Student: The target is a bacterial plasmid stabilization protein, with this sequence: MITLLAKAERDLRRIGPGPQRGRILAGLRDLDAGSDNLDTKALVGSAPWLRLRVGDYRVLYRDTDSAAGVVHVITRIVHRRELDRAVTTLPEG

The starting antibody Fv, numbered sequentially along each chain, is: VH: EVQLLESGGGLVQPGGSLRLTCATSGFTSSHTVMSWVRQAPGKGLEWVSSYRQSSGSTYYADSVKGRFTISRDNSKSTLSLHMNSLRAEDSALYFCAKLDSGPKKNSFKSSWGQGTLVTVSS VL: DIQMTQSPSTLSASVGDRVTITCRASQSVYTLLAWYQQKPGKAPKLLIYTARRLQSGVPSRFSGSGSGTEFTLTISSLQPDDFATYYCQHLLRFPPTFGQGTKVEIK

Tutor: All structures and outcomes here are predictions from a model, and none has been checked by experiment.

Student: What does light-chain T31N + R93E do?

Tutor: Predicted affinity is about the same. The pair exchanges one small polar residue for another in CDR-L1 and reverses a charge in CDR-L3. Neither this design nor the starting one has a reliable binding pose, so there are no contacts to compare. The starting design remains the parent sequence.

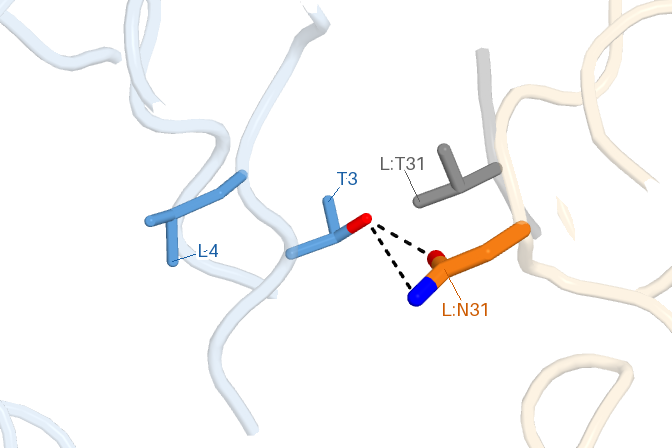
Light-chain T31N near target T3 and L4, with the old side chain gray, the new one orange and the target's residues blue. Only one of the repeated predictions is pictured each time, with dashes for its possible hydrogen bonds; the text follows the consensus of the predictions, so the two can differ.

Student: How about light-chain F94P, in CDR-L3?

Tutor: Predicted affinity is lower, so the phenylalanine stays. Proline removes an aromatic ring and restricts the backbone, but with the pose still uncertain, contacts cannot tell us whether either matters.

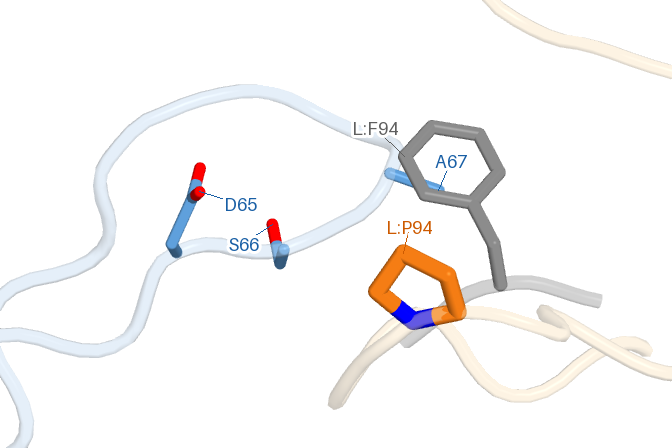
Light-chain F94P with target D65, S66 and A67.

Student: And heavy-chain P103R + light-chain L32Q?

Tutor: This pair also gives lower predicted affinity and is dropped. CDR-H3 trades a rigid proline for a flexible, charged arginine, while CDR-L1 trades a hydrophobic side chain for a polar one. No dependable pose emerges to explain the result.

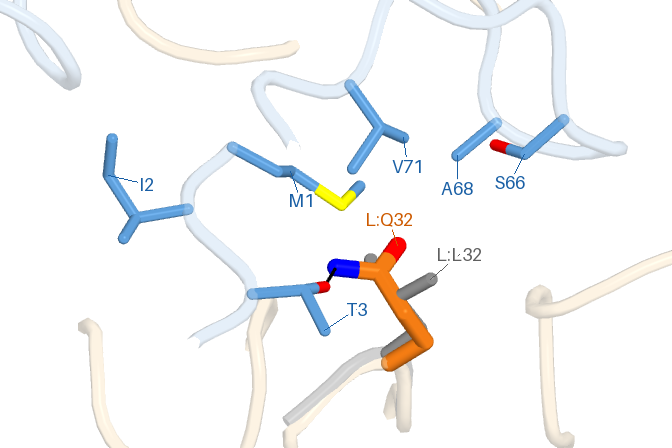
Light-chain L32Q with target M1, I2, T3, S66, A68 and V71, the old binder overlaid on the new pose.

Student: What happens with heavy-chain K105Y?

Tutor: Predicted affinity is higher, and this design becomes the parent sequence. Where the lysine version had no reliable pose, the tyrosine in CDR-H3 now lies against target I2, L4 and L25. All three are hydrophobic, so an aromatic ring probably suits them better than a charged amine, which is costly to take out of water.

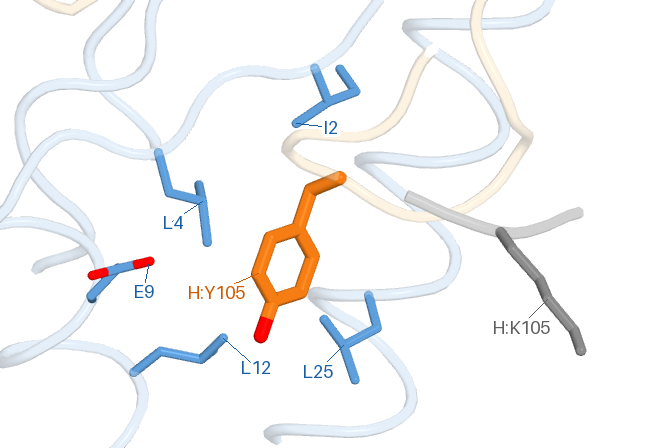
Heavy-chain K105Y with target I2, L4, E9, L12 and L25, the old binder overlaid on the new pose.

Student: What comes of heavy-chain R52V + light-chain F94Y?

Tutor: They lower predicted affinity, and neither is kept. Heavy-chain R52, in CDR-H2, forms a salt bridge with target D65, whereas valine makes no lasting contact. Light-chain Y94 still rests on target S66 and A67, but loses the packing and backbone hydrogen bond that F94 has with D65. A few contacts appear elsewhere, yet both replacements loosen the hold on this aspartate. That is a plausible cause, though their shares cannot be separated.

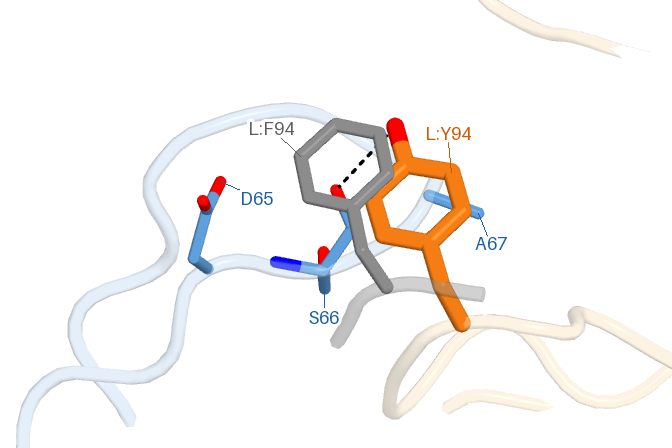
Light-chain F94Y with target D65, S66 and A67.

Student: How does heavy-chain S30I fare?

Tutor: Its predicted affinity is lower, so serine stays. Neither side chain at this CDR-H1 position touches the target consistently. Elsewhere, light-chain L92 loses its hydrogen bond to target T64 and light-chain F94 its packing on D65, while light-chain L91 gains a backbone hydrogen bond with A67. Any effect seems indirect, and local contacts do not explain it.

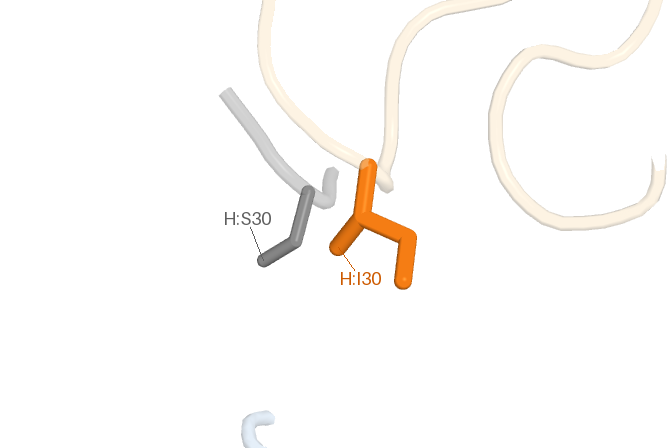
Heavy-chain S30I, with no target residue near enough to draw.

Student: What about heavy-chain V33F, in the same loop?

Tutor: Predicted affinity comes out lower, and valine is retained. V33 sits against target A67. Phenylalanine reaches A68 and G69 as well, but light-chain L91 loses its own contact with A68. The ring may be crowding a neighbor off this small loop, so touching more of the target need not mean fitting it better.

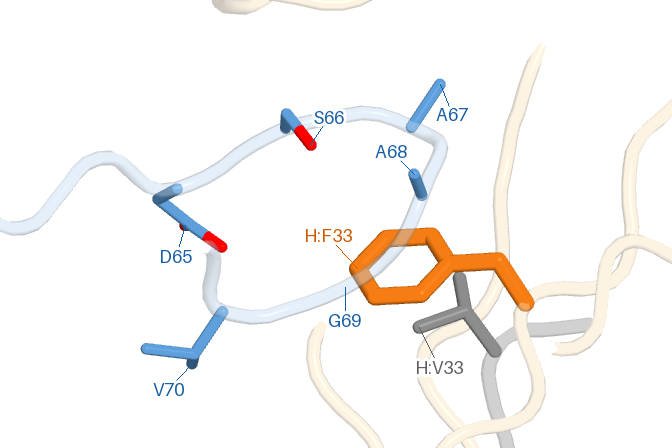
Heavy-chain V33F beside the target stretch from D65 to V70.

Student: What is the result of heavy-chain L99Y + light-chain T50Y?

Tutor: Predicted affinity is much lower, and the pair is discarded. In the parent sequence, heavy-chain L99 in CDR-H3 just grazes target A67 and A68, and light-chain T50 in CDR-L2 grazes M1. With both tyrosines, the model no longer settles on a pose. There may be too little room for one ring or both: a light contact does not guarantee free space.

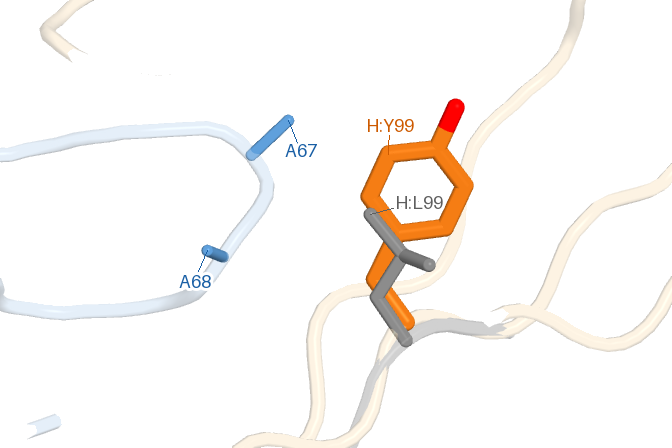
Heavy-chain L99Y with target A67 and A68, the variant overlaid on the earlier design's pose.

Student: And heavy-chain L99I + light-chain L91P?

Tutor: Here too predicted affinity is far lower, so the parent sequence stands. Light-chain L91, in CDR-L3, packs against target A68 and hydrogen-bonds to S66 through its backbone, but this design has no trustworthy pose. Proline could distort that backbone, and isoleucine, branching closer to the main chain, could fit poorly beside target A67 and A68. Either might be responsible.

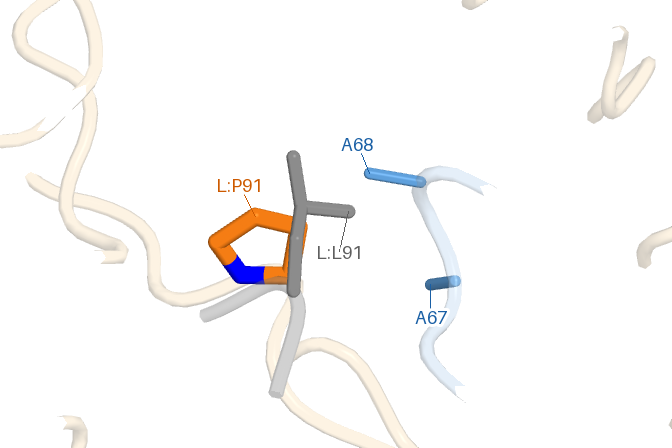
Light-chain L91P with target A67 and A68.

Student: What do heavy-chain Y59E + light-chain L91T give?

Tutor: They give much lower predicted affinity and are not carried forward. Heavy-chain Y59, in CDR-H2, hydrogen-bonds to target D65, and glutamate would put a negative charge near that aspartate. Threonine at light-chain 91 offers less hydrophobic surface to target A68. Both explanations are tentative, because the replacements come together and the pose becomes unreliable.

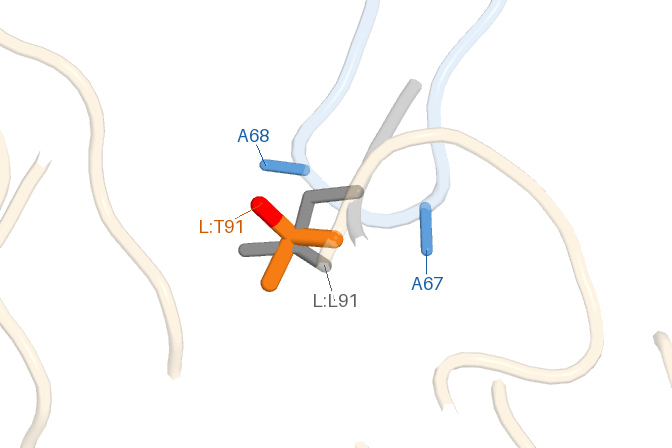
Light-chain L91T with target A67 and A68.

Student: How does light-chain L92Q compare with the parent sequence?

Tutor: It is lower in predicted affinity, so leucine stays in this CDR-L3 position. L92 packs against target T64 and hydrogen-bonds to it through the backbone, while glutamine only brushes D65, S66 and A67. Light-chain L91 gains a backbone bond, but hydrogen bonds from heavy-chain Y59 to target D65 and light-chain Y30 to target R62 vanish, as does heavy-chain V33's contact with A67. Leucine may help seat the loop, and its neighbors with it.

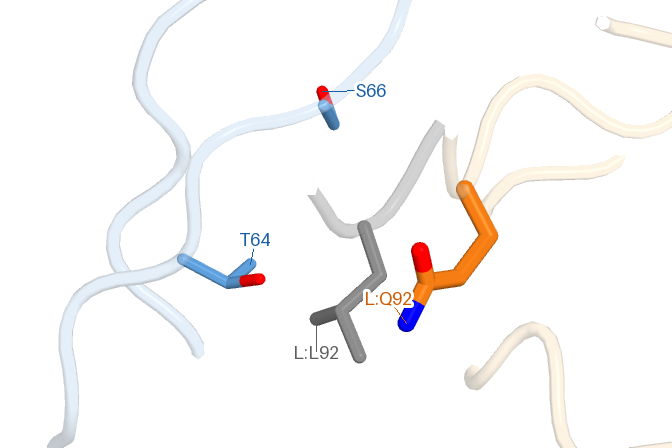
Light-chain L92Q with target T64 and S66.

Student: What does heavy-chain G102L do?

Tutor: Predicted affinity is lower, and glycine is kept. G102 makes only glancing contact with target D32, and with leucine the pose is uncertain. Glycine allows backbone angles that other residues resist, so CDR-H3 may need it for its shape.

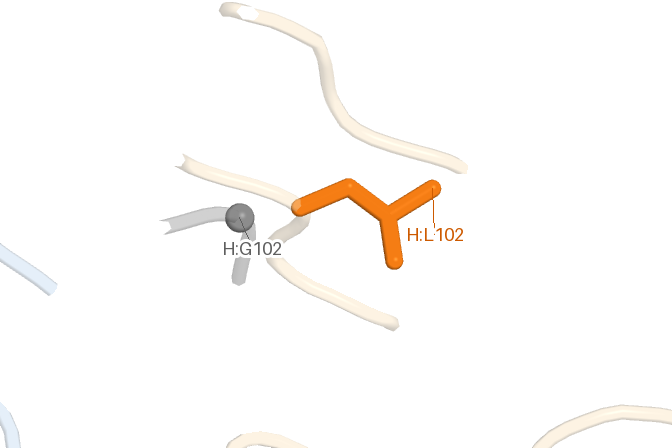
Heavy-chain G102L overlaid on the earlier design's pose, with no target residue near enough to draw.

Student: What about light-chain L91F + R93D?

Tutor: With these, predicted affinity is higher, and both enter the parent sequence. F91 keeps leucine's backbone hydrogen bond to target S66 and its packing on A68. Position 93 skims target T64, D65 and S66 as arginine, and only the last two as aspartate. Heavy-chain Y105 also picks up target L12. The ring may cover A68 more snugly, but the contacts change too little to explain the gain, and neither replacement can claim it alone.

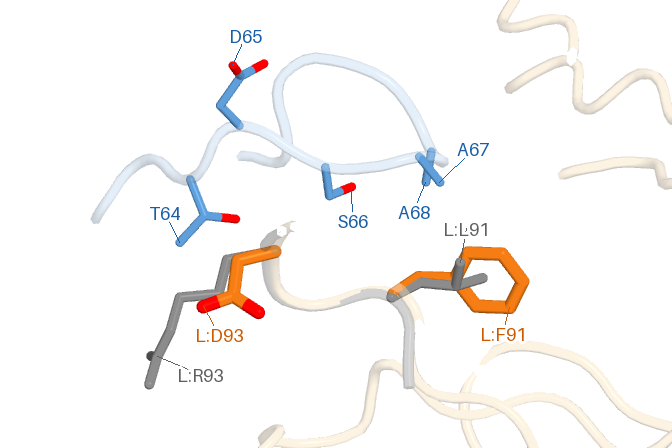
Light-chain L91F + R93D beside the target stretch from T64 to A68.

Student: And light-chain T31I?

Tutor: Predicted affinity is much higher, making this the new parent sequence. Threonine in CDR-L1 hardly reaches target T3 and L5, whereas isoleucine packs against both. It keeps threonine's branched shape while replacing the hydroxyl with hydrocarbon, which probably suits L5 and the methyl group of T3. The gain comes even though heavy-chain Y105 loses target L12 and L25. Polar asparagine here brought no benefit earlier, although it came with another replacement and a different parent sequence.

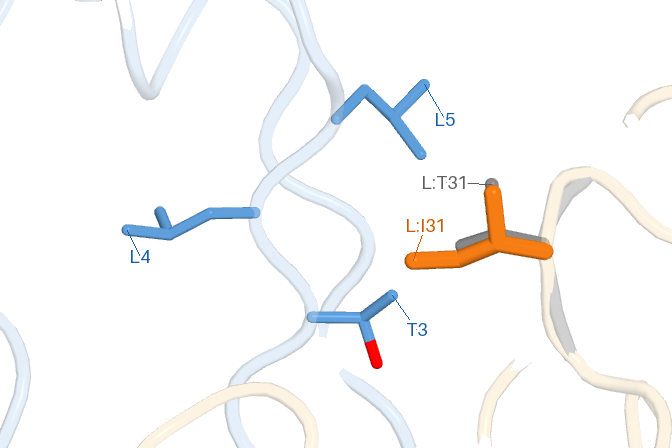
Light-chain T31I with target T3, L4 and L5.

Student: What happens with light-chain Y30G + L32F?

Tutor: The pair has lower predicted affinity and is set aside. Y30, in CDR-L1, nestles among target L5, W49, R62, V73 and P91 and hydrogen-bonds to R62. Glycine keeps none of this. Position 32 moves from target T3 and V71 to T64, V71 and V73. The pose shifts, with heavy-chain S101 taking over from H31 in hydrogen-bonding to target D32. Losing the tyrosine is a likely cost, though F32 may contribute.

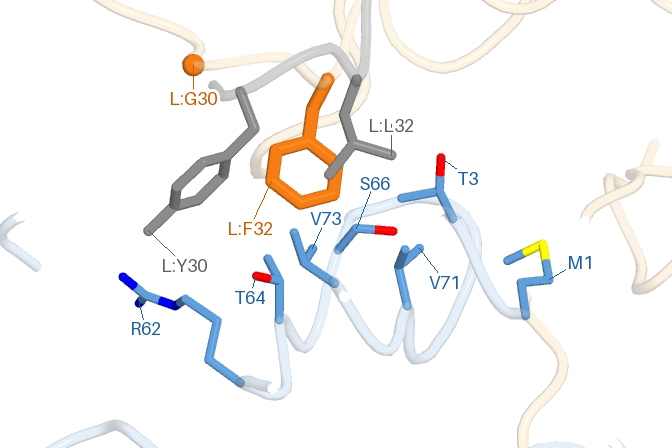
Light-chain Y30G + L32F with target M1, T3, R62, T64, S66, V71 and V73.

Student: How about light-chain Y30R alone?

Tutor: Again predicted affinity is lower, so tyrosine remains. Arginine hydrogen-bonds to target T64 and still touches R62, but that brings two positive charges together, and the packing on L5, W49, V73 and P91 is gone. The pose shifts, and heavy-chain Y105 loses target I2. Glycine and arginine both give up the broad, largely hydrophobic contact, which suggests that this is what the site needs.

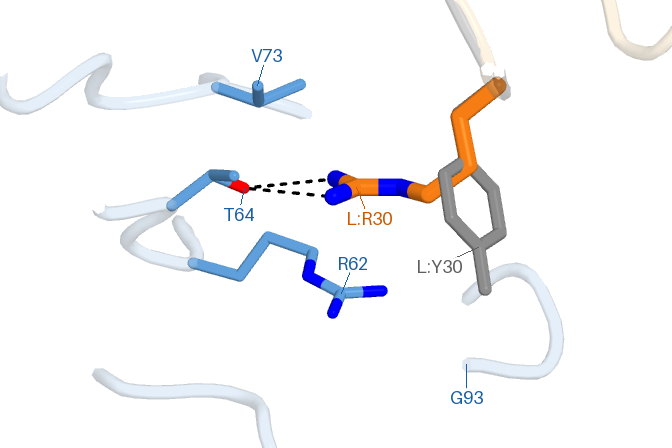
Light-chain Y30R with target R62, T64, V73 and G93, the old binder overlaid on the new pose.

Student: What does light-chain D93K do?

Tutor: Predicted affinity is essentially unchanged, and the parent sequence keeps aspartate. Both side chains merely skim target D65 and S66, so charge seems to matter little here. This hints that F91 drove the earlier paired gain, although it never appears as a lone replacement.

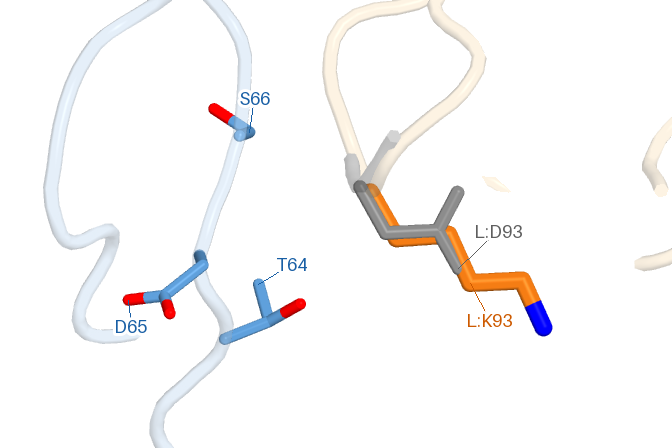
Light-chain D93K with target T64, D65 and S66.

Student: Which design is best overall?

Tutor: The one carrying heavy-chain K105Y and light-chain T31I + L91F + R93D. Its predicted affinity is much higher than the starting design's, and its interface is modelled with confidence.

Its sequence is: VH: EVQLLESGGGLVQPGGSLRLTCATSGFTSSHTVMSWVRQAPGKGLEWVSSYRQSSGSTYYADSVKGRFTISRDNSKSTLSLHMNSLRAEDSALYFCAKLDSGPKYNSFKSSWGQGTLVTVSS VL: DIQMTQSPSTLSASVGDRVTITCRASQSVYILLAWYQQKPGKAPKLLIYTARRLQSGVPSRFSGSGSGTEFTLTISSLQPDDFATYYCQHFLDFPPTFGQGTKVEIK

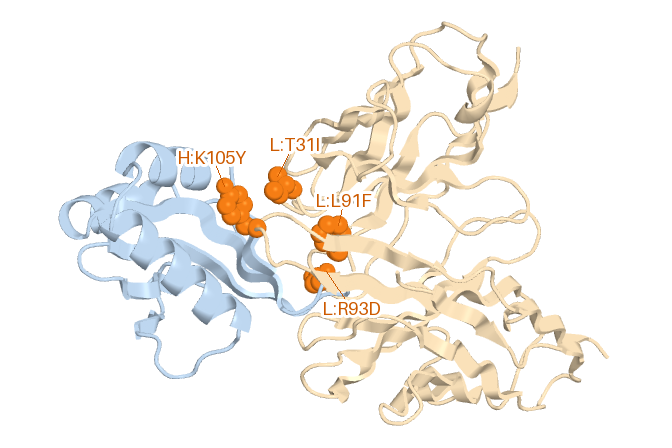
The whole final complex, with the target pale blue, the binder pale orange and side chains that differ from the start as orange spheres.

Student: So what does this target want from a binder?

Tutor: The predictions favor hydrophobic side chains on both faces of its N-terminal stretch: aromatic heavy-chain Y105 against target I2 and L4, and branched light-chain I31 against T3 and L5. Beside them, light-chain Y30 covers the patch around target W49 and V73 and hydrogen-bonds to R62. Light-chain L32 on target T3 and V71, heavy-chain F108 on M1, and heavy-chain N106, bonding to the backbone of I2 and L4, complete that region.

Target residues T64 to A68 appear to need a close fit. Light-chain F91 and L92 supply backbone hydrogen bonds, while light-chain F91, F94 and P96 and heavy-chain V33 and L99 surround the alanines with nonpolar side chains. The target's acidic residues have polar partners: heavy-chain R52 forms a salt bridge with D65, light-chain R52 and R53 do so with E9, and heavy-chain H31 hydrogen-bonds to D32. Light-chain 93 tolerates either charge.

The predictions argue against extra bulk at heavy-chain 33, leucine in place of heavy-chain G102, isoleucine at heavy-chain 30, glutamine at light-chain 92, and a positive charge at light-chain 30 beside target R62. With less certainty, since those replacements come in pairs, they also discourage removing D65's partners, altering heavy-chain L99, or putting proline or threonine at light-chain 91.